# A two-helix minibinder on the long helices of soybean VPS37

A histidine sits near the middle of this site, on a target helix where greasy side chains alternate with charged ones. It can pack against a hydrophobic neighbour or share a hydrogen bond, and the first binder helix asked it to do both. The target was the VPS37 C-terminal domain-containing protein from soybean (*Glycine max*). The structures described here, and every gain, loss or draw in binding, were computed, not measured.

Target sequence: MVEGDRRRLARGLRRRLIQRRPCTVVELREAPTLNAFFVAVNDDLCKENLQLADENLQKEPCIVELRNQNKIICTTELAMAQQKLNGLEKQKEEMMKLNSPQYLLQWIQEAMNKTEVEYENLHQQVLQRDIDIGAFLQKYKQLRTAYHRKSLVHLAARTSNI

Starting binder sequence: SDFSAETIERDVEDIIRLEMRMLRSGIRGVLRDARRNGLSAEEVARRIVRAHRGVERAIKRMVA

Here is the predicted structure of the unmutated complex.
């Protein structure tokens, strides 16, 4: 059966269902000329109803396509939101790692170790007499101030279980 | 113990004041000995570094 023949059959069935009122044979029998008029009016109303039904049927493929497009848009937006959430969770994990007590203590300890290298460099400058005593004292004070600040912050972080 | 930023900065200032006083006193001692005993500039420099390392050790024990 060709697809066009199946559609014609389905339209025929809908035509009968849309036509709610059966034939008014009794009303038409009593006046043959009046009967022909009522048949013509009924035929016109049926044609109009069939045209409206056909127009509604032609809209169905468009409605299905719009629904499919909405599904694609909604799933795409969900995937983009999930990817953004994953990126934000990665940023949060990186920030929490940098703020971990263990990382902070290690970072401070490494910074204090670097200041010890600077002390030895300063001592070599004194031994080689490349720096006067006044400049040595000022630079030494600066290095020791930075060291003691770091040492006390390290102690505070260690005793507060941060 | 009290580890506010203000307390830390006050403690750093107190430690540094003590450390620099000890260091200046040690350097004055080295220079005094250099004038009395005719120490070479190289020996003076060695004694200054030794005094500074001694001060660092003493401060480390006090802060510990």
């Amino acid at each position: 059966m060709v697809e066009g023949d199946r559609r014609r059959l389905a339209r025929g069935l809908r035509r009968r269902l849309i036509q709610r009122r059966p034939c008014t044979v009794v009303e038409l029998r009593e006046a043959p000329t009046l009967n022909a008029f009522f048949v013509a009016v009924n035929d016109d109303l049926c044609k109009e109803n069939l045209q409206l039904a056909d127009e509604n049927l032609q809209k169905e493929p468009c409605i299905v396509e719009l629904r499919n497009q909405n599904k694609i848009i909604c799933t795409t937006e969900l995937a983009m939101a999930q990817q953004k959430l994953n990126g934000l969770e990665k940023q949060k994990e990186e920030m929490m790692k940098l703020n971990s007590p263990q990382y902070l203590l290690q970072w401070i300890q490494e910074a204090m170790n670097k200041t010890e290298v600077e002390y030895e460099n300063l001592h070599q400058q004194v031994l080689q007499r490349d720096i006067d005593i006044g400049a040595f004292l000022q630079k030494y004070k600066q290095l020791r101030t930075a060291y003691h600040r770091k040492s006390l912050v390290h102690l505070a972080a260690r005793t507060s279980n941060i | 113990s009290d580890f506010s930023a203000e307390t830390i900065e006050r403690d750093v200032e107190d430690i540094i004041r003590l450390e620099m006083r000890m260091l200046r006193s040690g350097i004055r001692g080295v220079l005094r000995d250099a004038r009395r005993n005719g120490l070479s500039a190289e020996e003076v420099a060695r004694r200054i570094v030794r005094a500074h390392r001694g001060v660092e050790r003493a401060i480390k024990r006090m802060v510990a």

The histidine is target His148. In the starting model, binder helix 1 ran along it with Val12, Ile15, Ile16 and Glu19. Further along, binder Met20, Leu23 and Ile27 covered target Leu137 and its neighbours. Binder helix 2 lay against target His123, Val126 and Ile133. This design was the first baseline, and each variant below changed the baseline of its moment.

## Around His148 and Thr145

The first variant put leucine in place of Ile16 and leucine in place of Val49. Together they were expected to weaken binding greatly, and the baseline stood. Binder Ile16 had packed on target Lys141, Arg144, Thr145 and His148, and binder Val49 on target His123, Val126 and Leu127. The model gave the variant no trustworthy placement. Both positions stayed hydrophobic, so lost greasiness does not explain the result, and the contacts offer no other reason.

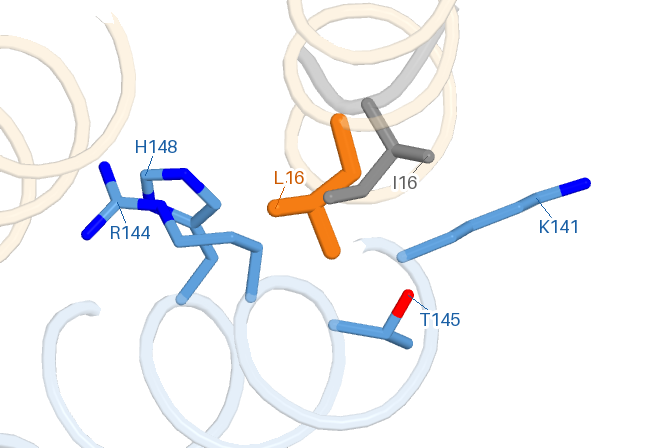
Leucine in place of binder Ile16 (orange, with the old side chain in gray), laid onto the earlier pose beside target Lys141, Arg144, Thr145 and His148 (blue). Dashes in these pictures mark polar contacts in a single prediction; the discussion ignores those that don't recur across predictions.

When lysine in place of Val12 and leucine in place of Ile15 were introduced, the predicted complex with the target was much weaker, so neither was kept. Binder Val12 had packed on target Thr145, His148 and Arg149, and Ile15 on His148. No reliable docked arrangement emerged. A likely contributor was the new positive charge of Lys12 so near target Arg149, though the leucine came with it.

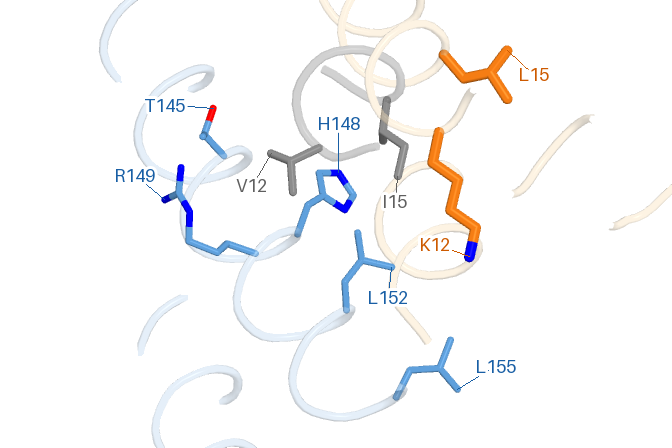
Lysine in place of binder Val12 and leucine in place of Ile15, laid onto the earlier pose near target His148, Arg149 and Leu152.

Tyrosine in place of Val12, with aspartate in place of Glu56, made predicted binding much weaker, and the baseline was unchanged. Binder Glu56, on helix 2, had hydrogen-bonded to target Tyr140 and packed against it. The variant's interface could not be modelled with confidence. Tyrosine is far bulkier than valine and may have crowded the site, but the shorter acid at 56 could also have mattered.

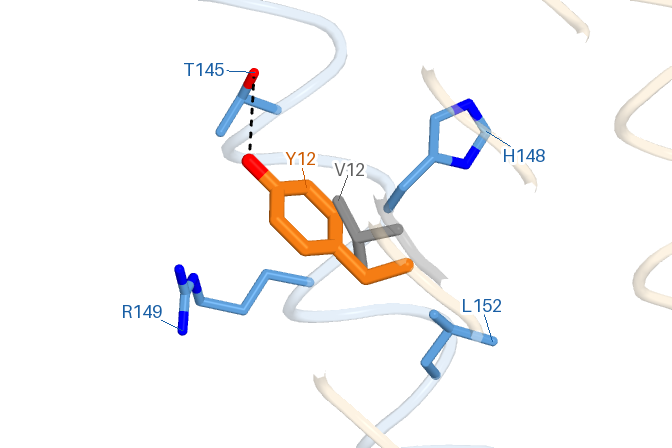
Tyrosine in place of binder Val12, near target Thr145, His148, Arg149 and Leu152.

## Helix 2 at Val126, helix 1 at Leu137

The next variant carried lysine in place of Ala45 and arginine in place of Glu56. It was expected to weaken binding greatly and was set aside. Binder Ala45 had been a small contact on target Val126, while Glu56 had engaged Tyr140. No dependable pose was found. Placing a long, charged side chain against hydrophobic Val126 may have been costly, but the pair does not separate that from the change at 56.

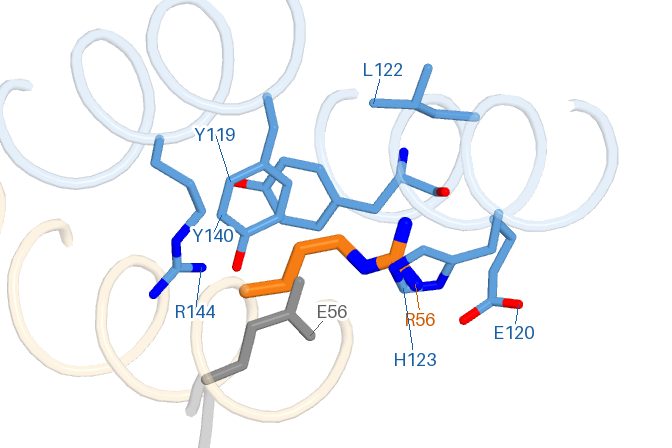
Arginine in place of binder Glu56, laid onto the earlier pose near target Tyr119, Glu120, Tyr140 and Arg144.

When phenylalanine in place of Ile16 and valine in place of Ile27 were introduced, the complex was predicted to be much weaker, and the baseline held. Binder Ile27 had packed on target Ile133 and Leu137. The model lost confidence in where the binder sat. One side chain became larger and the other smaller, so a poorer fit is plausible at either place.

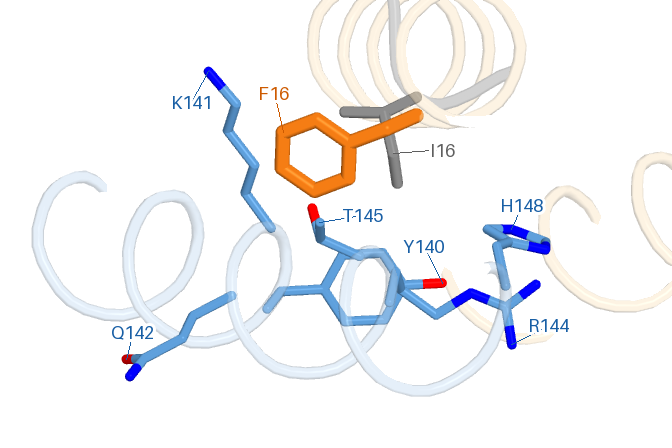
Phenylalanine in place of binder Ile16, laid onto the earlier pose near target Lys141, Arg144, Thr145 and His148.

Phenylalanine in place of Leu23 and lysine in place of Leu31 made modelled binding much weaker, and neither went forward. Binder Leu23 had packed on target Leu137 and Tyr140; Leu31 had only grazed Ile133. The variant's contacts could not be read with any certainty. The added bulk at 23 and the new charge near hydrophobic Ile133 are both possible causes.

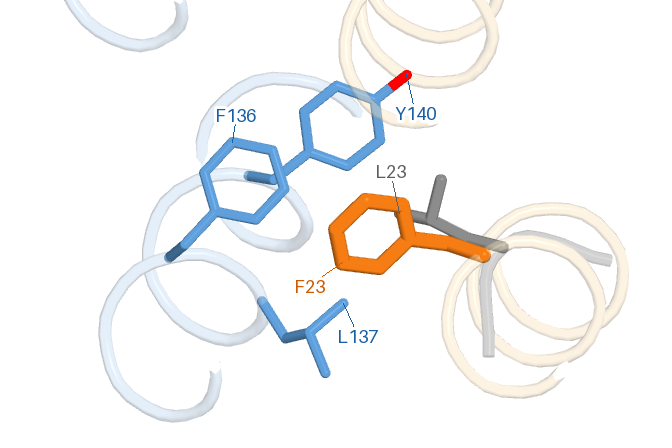
Phenylalanine in place of binder Leu23, laid onto the earlier pose near target Phe136, Leu137 and Tyr140.

## Arg149 and the hydrophobic face of helix 1

Tyrosine in place of Glu9 and serine in place of Val12 were together expected to weaken binding greatly, leaving the baseline as it was. Binder Glu9 had formed a salt bridge with target Arg149, which tyrosine cannot replace. Serine also gave up most of valine's hydrophobic surface. Both losses probably hurt, though the model offered no firm pose in which to check them.

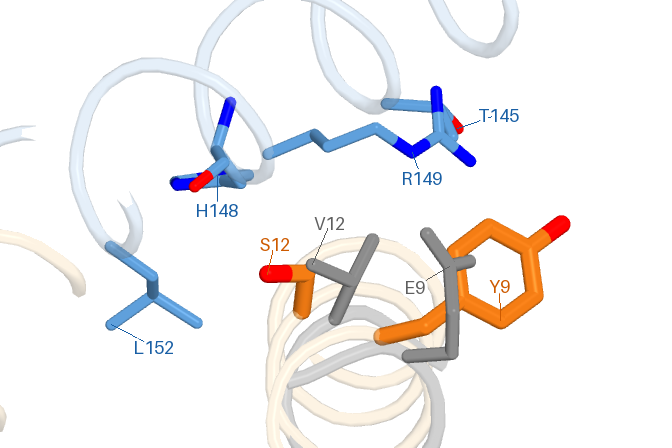
Tyrosine in place of binder Glu9 and serine in place of Val12, laid onto the earlier pose near target Thr145, His148, Arg149 and Leu152.

When alanine in place of Leu23 and valine in place of Ala41 were introduced, the predicted complex was much weaker, and the baseline stayed. Binder Ala41 had made only slight contact with target Arg129. Alanine at 23 left little side chain to cover Leu137 and Tyr140, which may be why the placement became unreliable. The substitution at 41 was not tested separately.

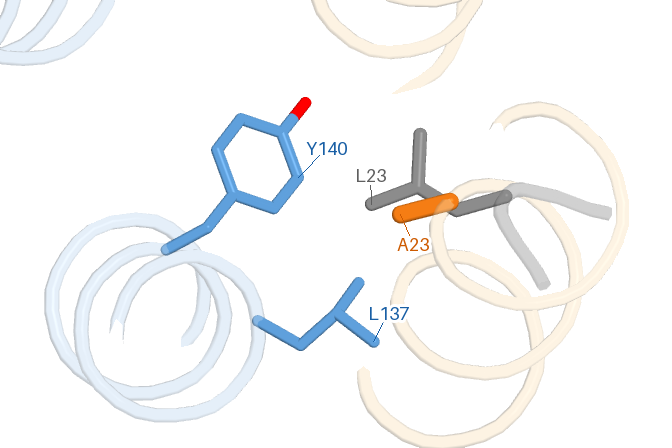
Alanine in place of binder Leu23, laid onto the earlier pose near target Leu137 and Tyr140.

Asparagine in place of Ile8 and glutamate in place of Ile16 made predicted binding much weaker and were dropped. Binder Ile8 had packed on target Leu152. Glutamate at 16 might have been expected to pair with Lys141 or Arg144, yet no convincing pose appeared. Giving up two hydrophobic side chains at once probably outweighed any such attraction.

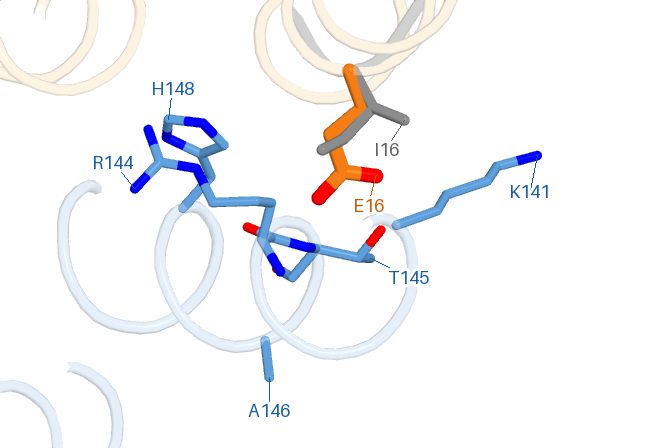
Glutamate in place of binder Ile16, laid onto the earlier pose near target Lys141, Arg144, Thr145 and His148.

## From Arg144 to the loop at Arg129

The next variant placed methionine at Ile16 and aspartate at Glu42. It was expected to improve binding, and both substitutions entered the new baseline. Met16 kept isoleucine's contacts with target Lys141, Arg144, Thr145 and His148. On helix 2, Glu42 had hardly met target Arg129, whereas Asp42 formed a salt bridge with it and neighbouring Ala41 packed there too. The new charge pair probably helped, but the share owed to Met16 is unknown.

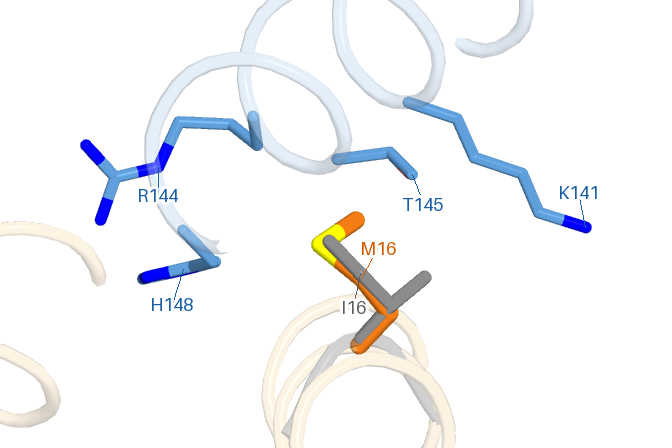
Methionine in place of binder Ile16, near target Lys141, Arg144, Thr145 and His148.

When isoleucine in place of Val12 and glutamate in place of Met20 were introduced, the complex was predicted to be weaker, and the baseline was retained. Ile12 reached target Leu152 but let go of Thr145. Glu20 gained a salt bridge with Lys141 but no longer packed on Leu137. Elsewhere, binder Met16 lost Thr145 and Ile27 lost Ile133. The new salt bridge apparently did not repay the lost packing.

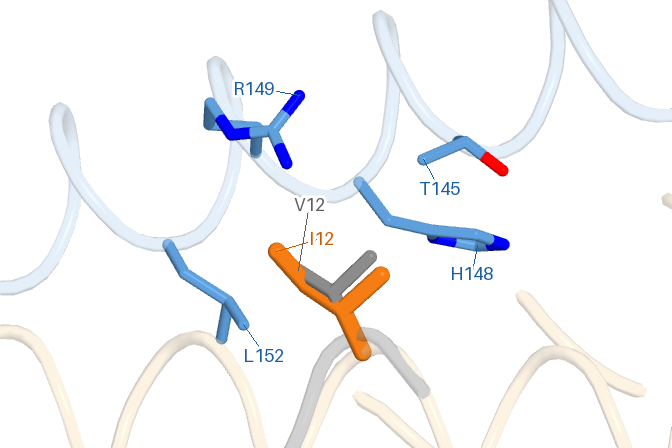
Isoleucine in place of binder Val12, near target Thr145, His148, Arg149 and Leu152.

Aspartate in place of Glu9 and proline in place of Ala41 made predicted binding no different, so the baseline was kept. Asp9 preserved the salt bridge with target Arg149, and Pro41 still packed on Arg129. With the negative charge and the small contact both retained, a neutral result seems reasonable.

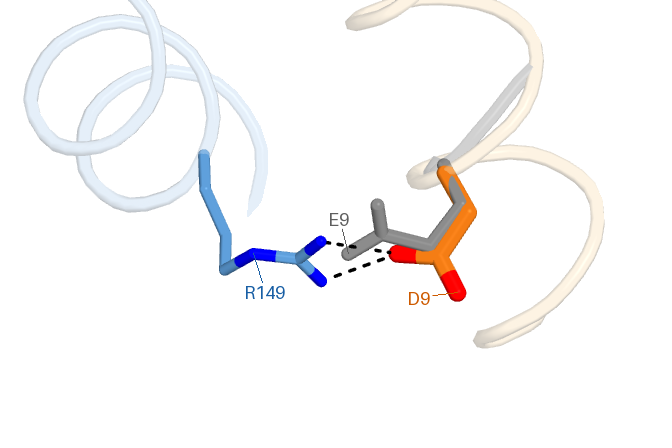
Aspartate in place of binder Glu9, facing target Arg149.

## Glu116, Arg144 and the charged end of helix 2

Lysine in place of Glu56 and aspartate in place of Lys60 were together expected to improve binding, and both were carried forward. In the baseline of that moment, Glu56 packed on target Arg144 and Lys60 had no steady contact. Lys56 made a salt bridge with target Glu116 and packed on Tyr119 and Arg144, despite carrying the same charge as Arg144. Asp60 formed a salt bridge with that arginine. Two new pairs of opposite charges likely outweighed the one repulsive approach.

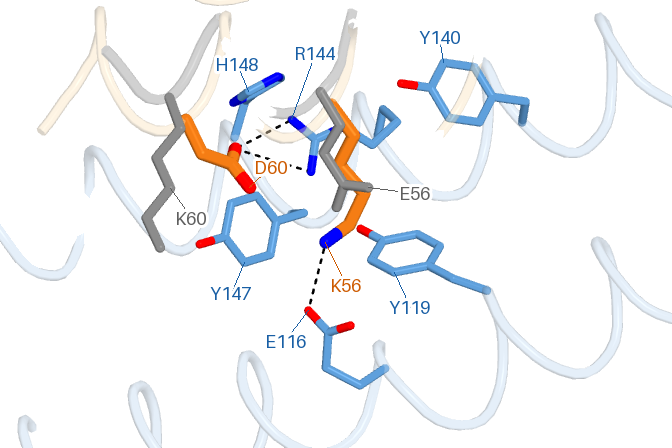
Lysine in place of binder Glu56 and aspartate in place of Lys60, near target Glu116, Tyr119 and Arg144.

When glutamate in place of Ala45 and arginine in place of Lys56 were introduced, the modelled complex was weaker, and the baseline remained. Arg56 kept the salt bridge with target Glu116 and the packing on Tyr119 and Arg144. Glu45 gained a salt bridge with Arg129 but left Val126, which binder Val49 also stopped touching; Ala41 lost Arg129. The lost hydrophobic contact around Val126 is the likelier cost, though not a proven one.

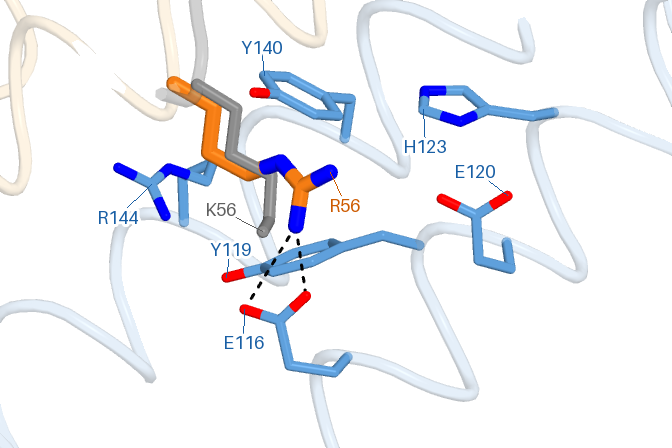
Arginine in place of binder Lys56, near target Glu116, Tyr119 and Arg144.

Aspartate in place of Glu19 and serine in place of Ala45 made predicted binding no different, and neither was adopted. Asp19 kept its hydrogen bonds to target Tyr140 and His148 and its salt bridge with Arg144, losing only the packing on Arg144. Ser45 hydrogen-bonded to the backbone of Val126 and also packed on Leu127. Binder Ile48 gained Phe136, while Val12 lost Thr145 and His148. These gains and losses seem to have balanced.

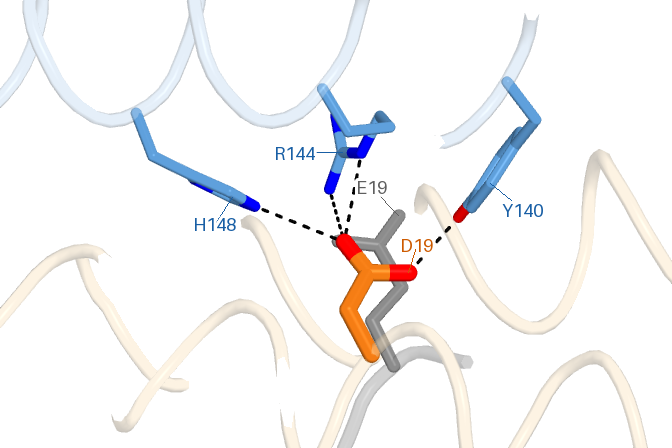
Aspartate in place of binder Glu19, near target Tyr140, Arg144 and His148.

Glutamate in place of Asp11 and leucine in place of Glu19 were expected to weaken binding greatly, and the baseline stood. Asp11 had barely met target Leu152. Leucine at 19 could supply neither the hydrogen bonds nor the salt bridge that Glu19 had made, a plausible reason for the loss of a credible pose. The accompanying change at 11 leaves some doubt.

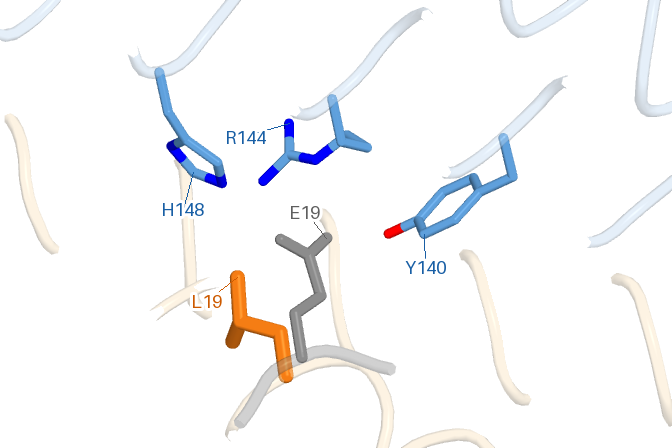
Leucine in place of binder Glu19, laid onto the earlier pose near target Tyr140, Arg144 and His148.

## Tyr119 and His123, then back to Leu137

When asparagine in place of Asp2 and serine in place of His52 were introduced, the complex was predicted to be tighter, and both joined the baseline. His52 had hydrogen-bonded to target His123 and packed on His123, Phe136 and Tyr140. Ser52 kept only the packing on His123, but its side chain hydrogen-bonded to both Tyr119 and His123, and its backbone to Tyr119. Binder Ile48 gained Phe136, while Asp60 came close to like-charged Glu116. The added hydrogen bonds probably helped; residue 2 had no steady contact before or after.

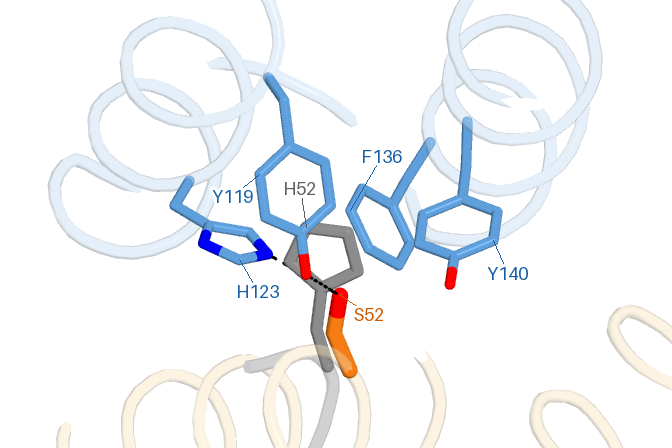
Serine in place of binder His52, near target Tyr119, His123, Phe136 and Tyr140.

Phenylalanine in place of Leu23 and phenylalanine in place of Val55 made predicted binding much weaker, so the baseline was unchanged. Leu23 had by then packed on target Phe136, Leu137 and Tyr140, while Val55 had just brushed Tyr140. The interface could no longer be placed with assurance. Two larger aromatic rings may have been too bulky for the space, but their effects cannot be separated.

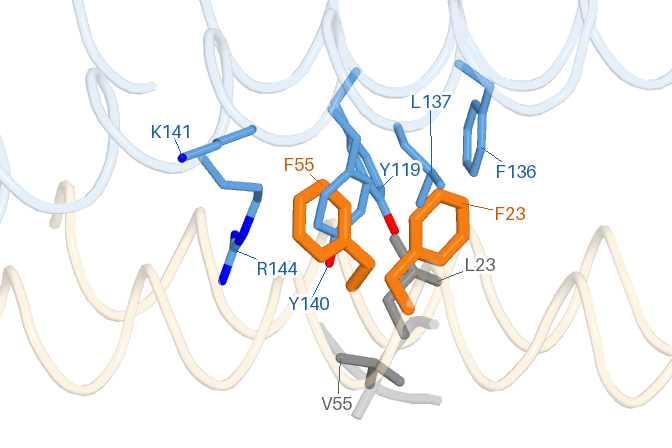
Phenylalanine in place of binder Leu23 and of binder Val55, laid onto the earlier pose near target Phe136, Leu137 and Tyr140.

Lysine in place of Arg24 and isoleucine in place of Val63 were expected to leave binding as is, and neither was carried forward. Lys24 packed on target Leu137 as arginine had, with the same charge. Ile63 gained only a faint touch on His148. So little changed at the interface that a neutral result is unsurprising.

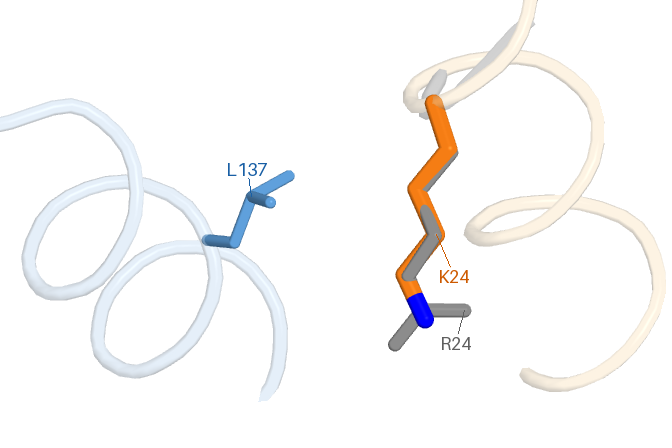
Lysine in place of binder Arg24, near target Leu137.

## The resulting design

The best design was therefore the baseline with Asn2, Met16, Asp42, Ser52, Lys56 and Asp60. It was predicted to bind much more strongly than the starting design, through a confidently modelled interface.

Final binder sequence: SNFSAETIERDVEDIMRLEMRMLRSGIRGVLRDARRNGLSADEVARRIVRASRGVKRAIDRMVA

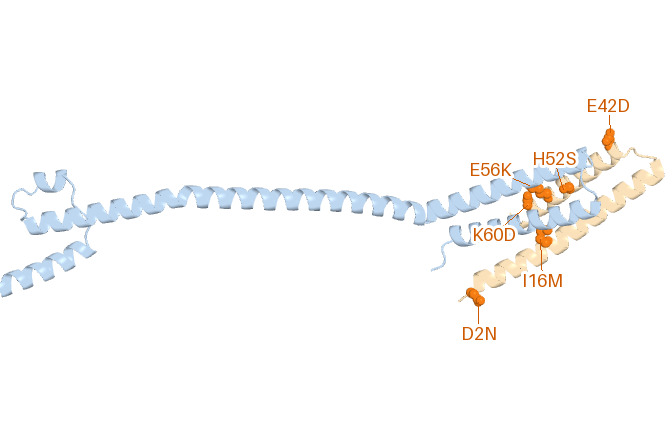
The whole final complex, with the target in pale blue, the binder in pale orange and the side chains that differ from the start as orange spheres.

## What this target wants from a binder

The predictions favor a hydrophobic stripe on helix 1, running from Ile8 through Val12, Ile15, Met16, Met20 and Leu23 to Ile27. Fit matters as well as greasiness. Methionine was the only replacement at 16 found in an improved variant, and no replacement at 12 or 23 gave a gain, although every one was tested alongside another change.

Beside that stripe, the predictions favor acids at 9, for target Arg149, and at 19, for Arg144, Tyr140 and His148. Aspartate and glutamate looked interchangeable at both.

On helix 2, they favor Asp42 facing Arg129, a small residue at 45 against Val126, and Ser52 beside Tyr119 and His123. Val49 and Ile48 supply the hydrophobic contact there, and Arg53 pairs with Glu120, though it was never varied. Lys56 with Asp60 suits Glu116 and Arg144; the two were introduced together, so their separate worth is unknown.

What to avoid, with the caution that paired changes require, is charge at 45, extra bulk at 23, and any trade of hydrophobic packing for a lone new salt bridge.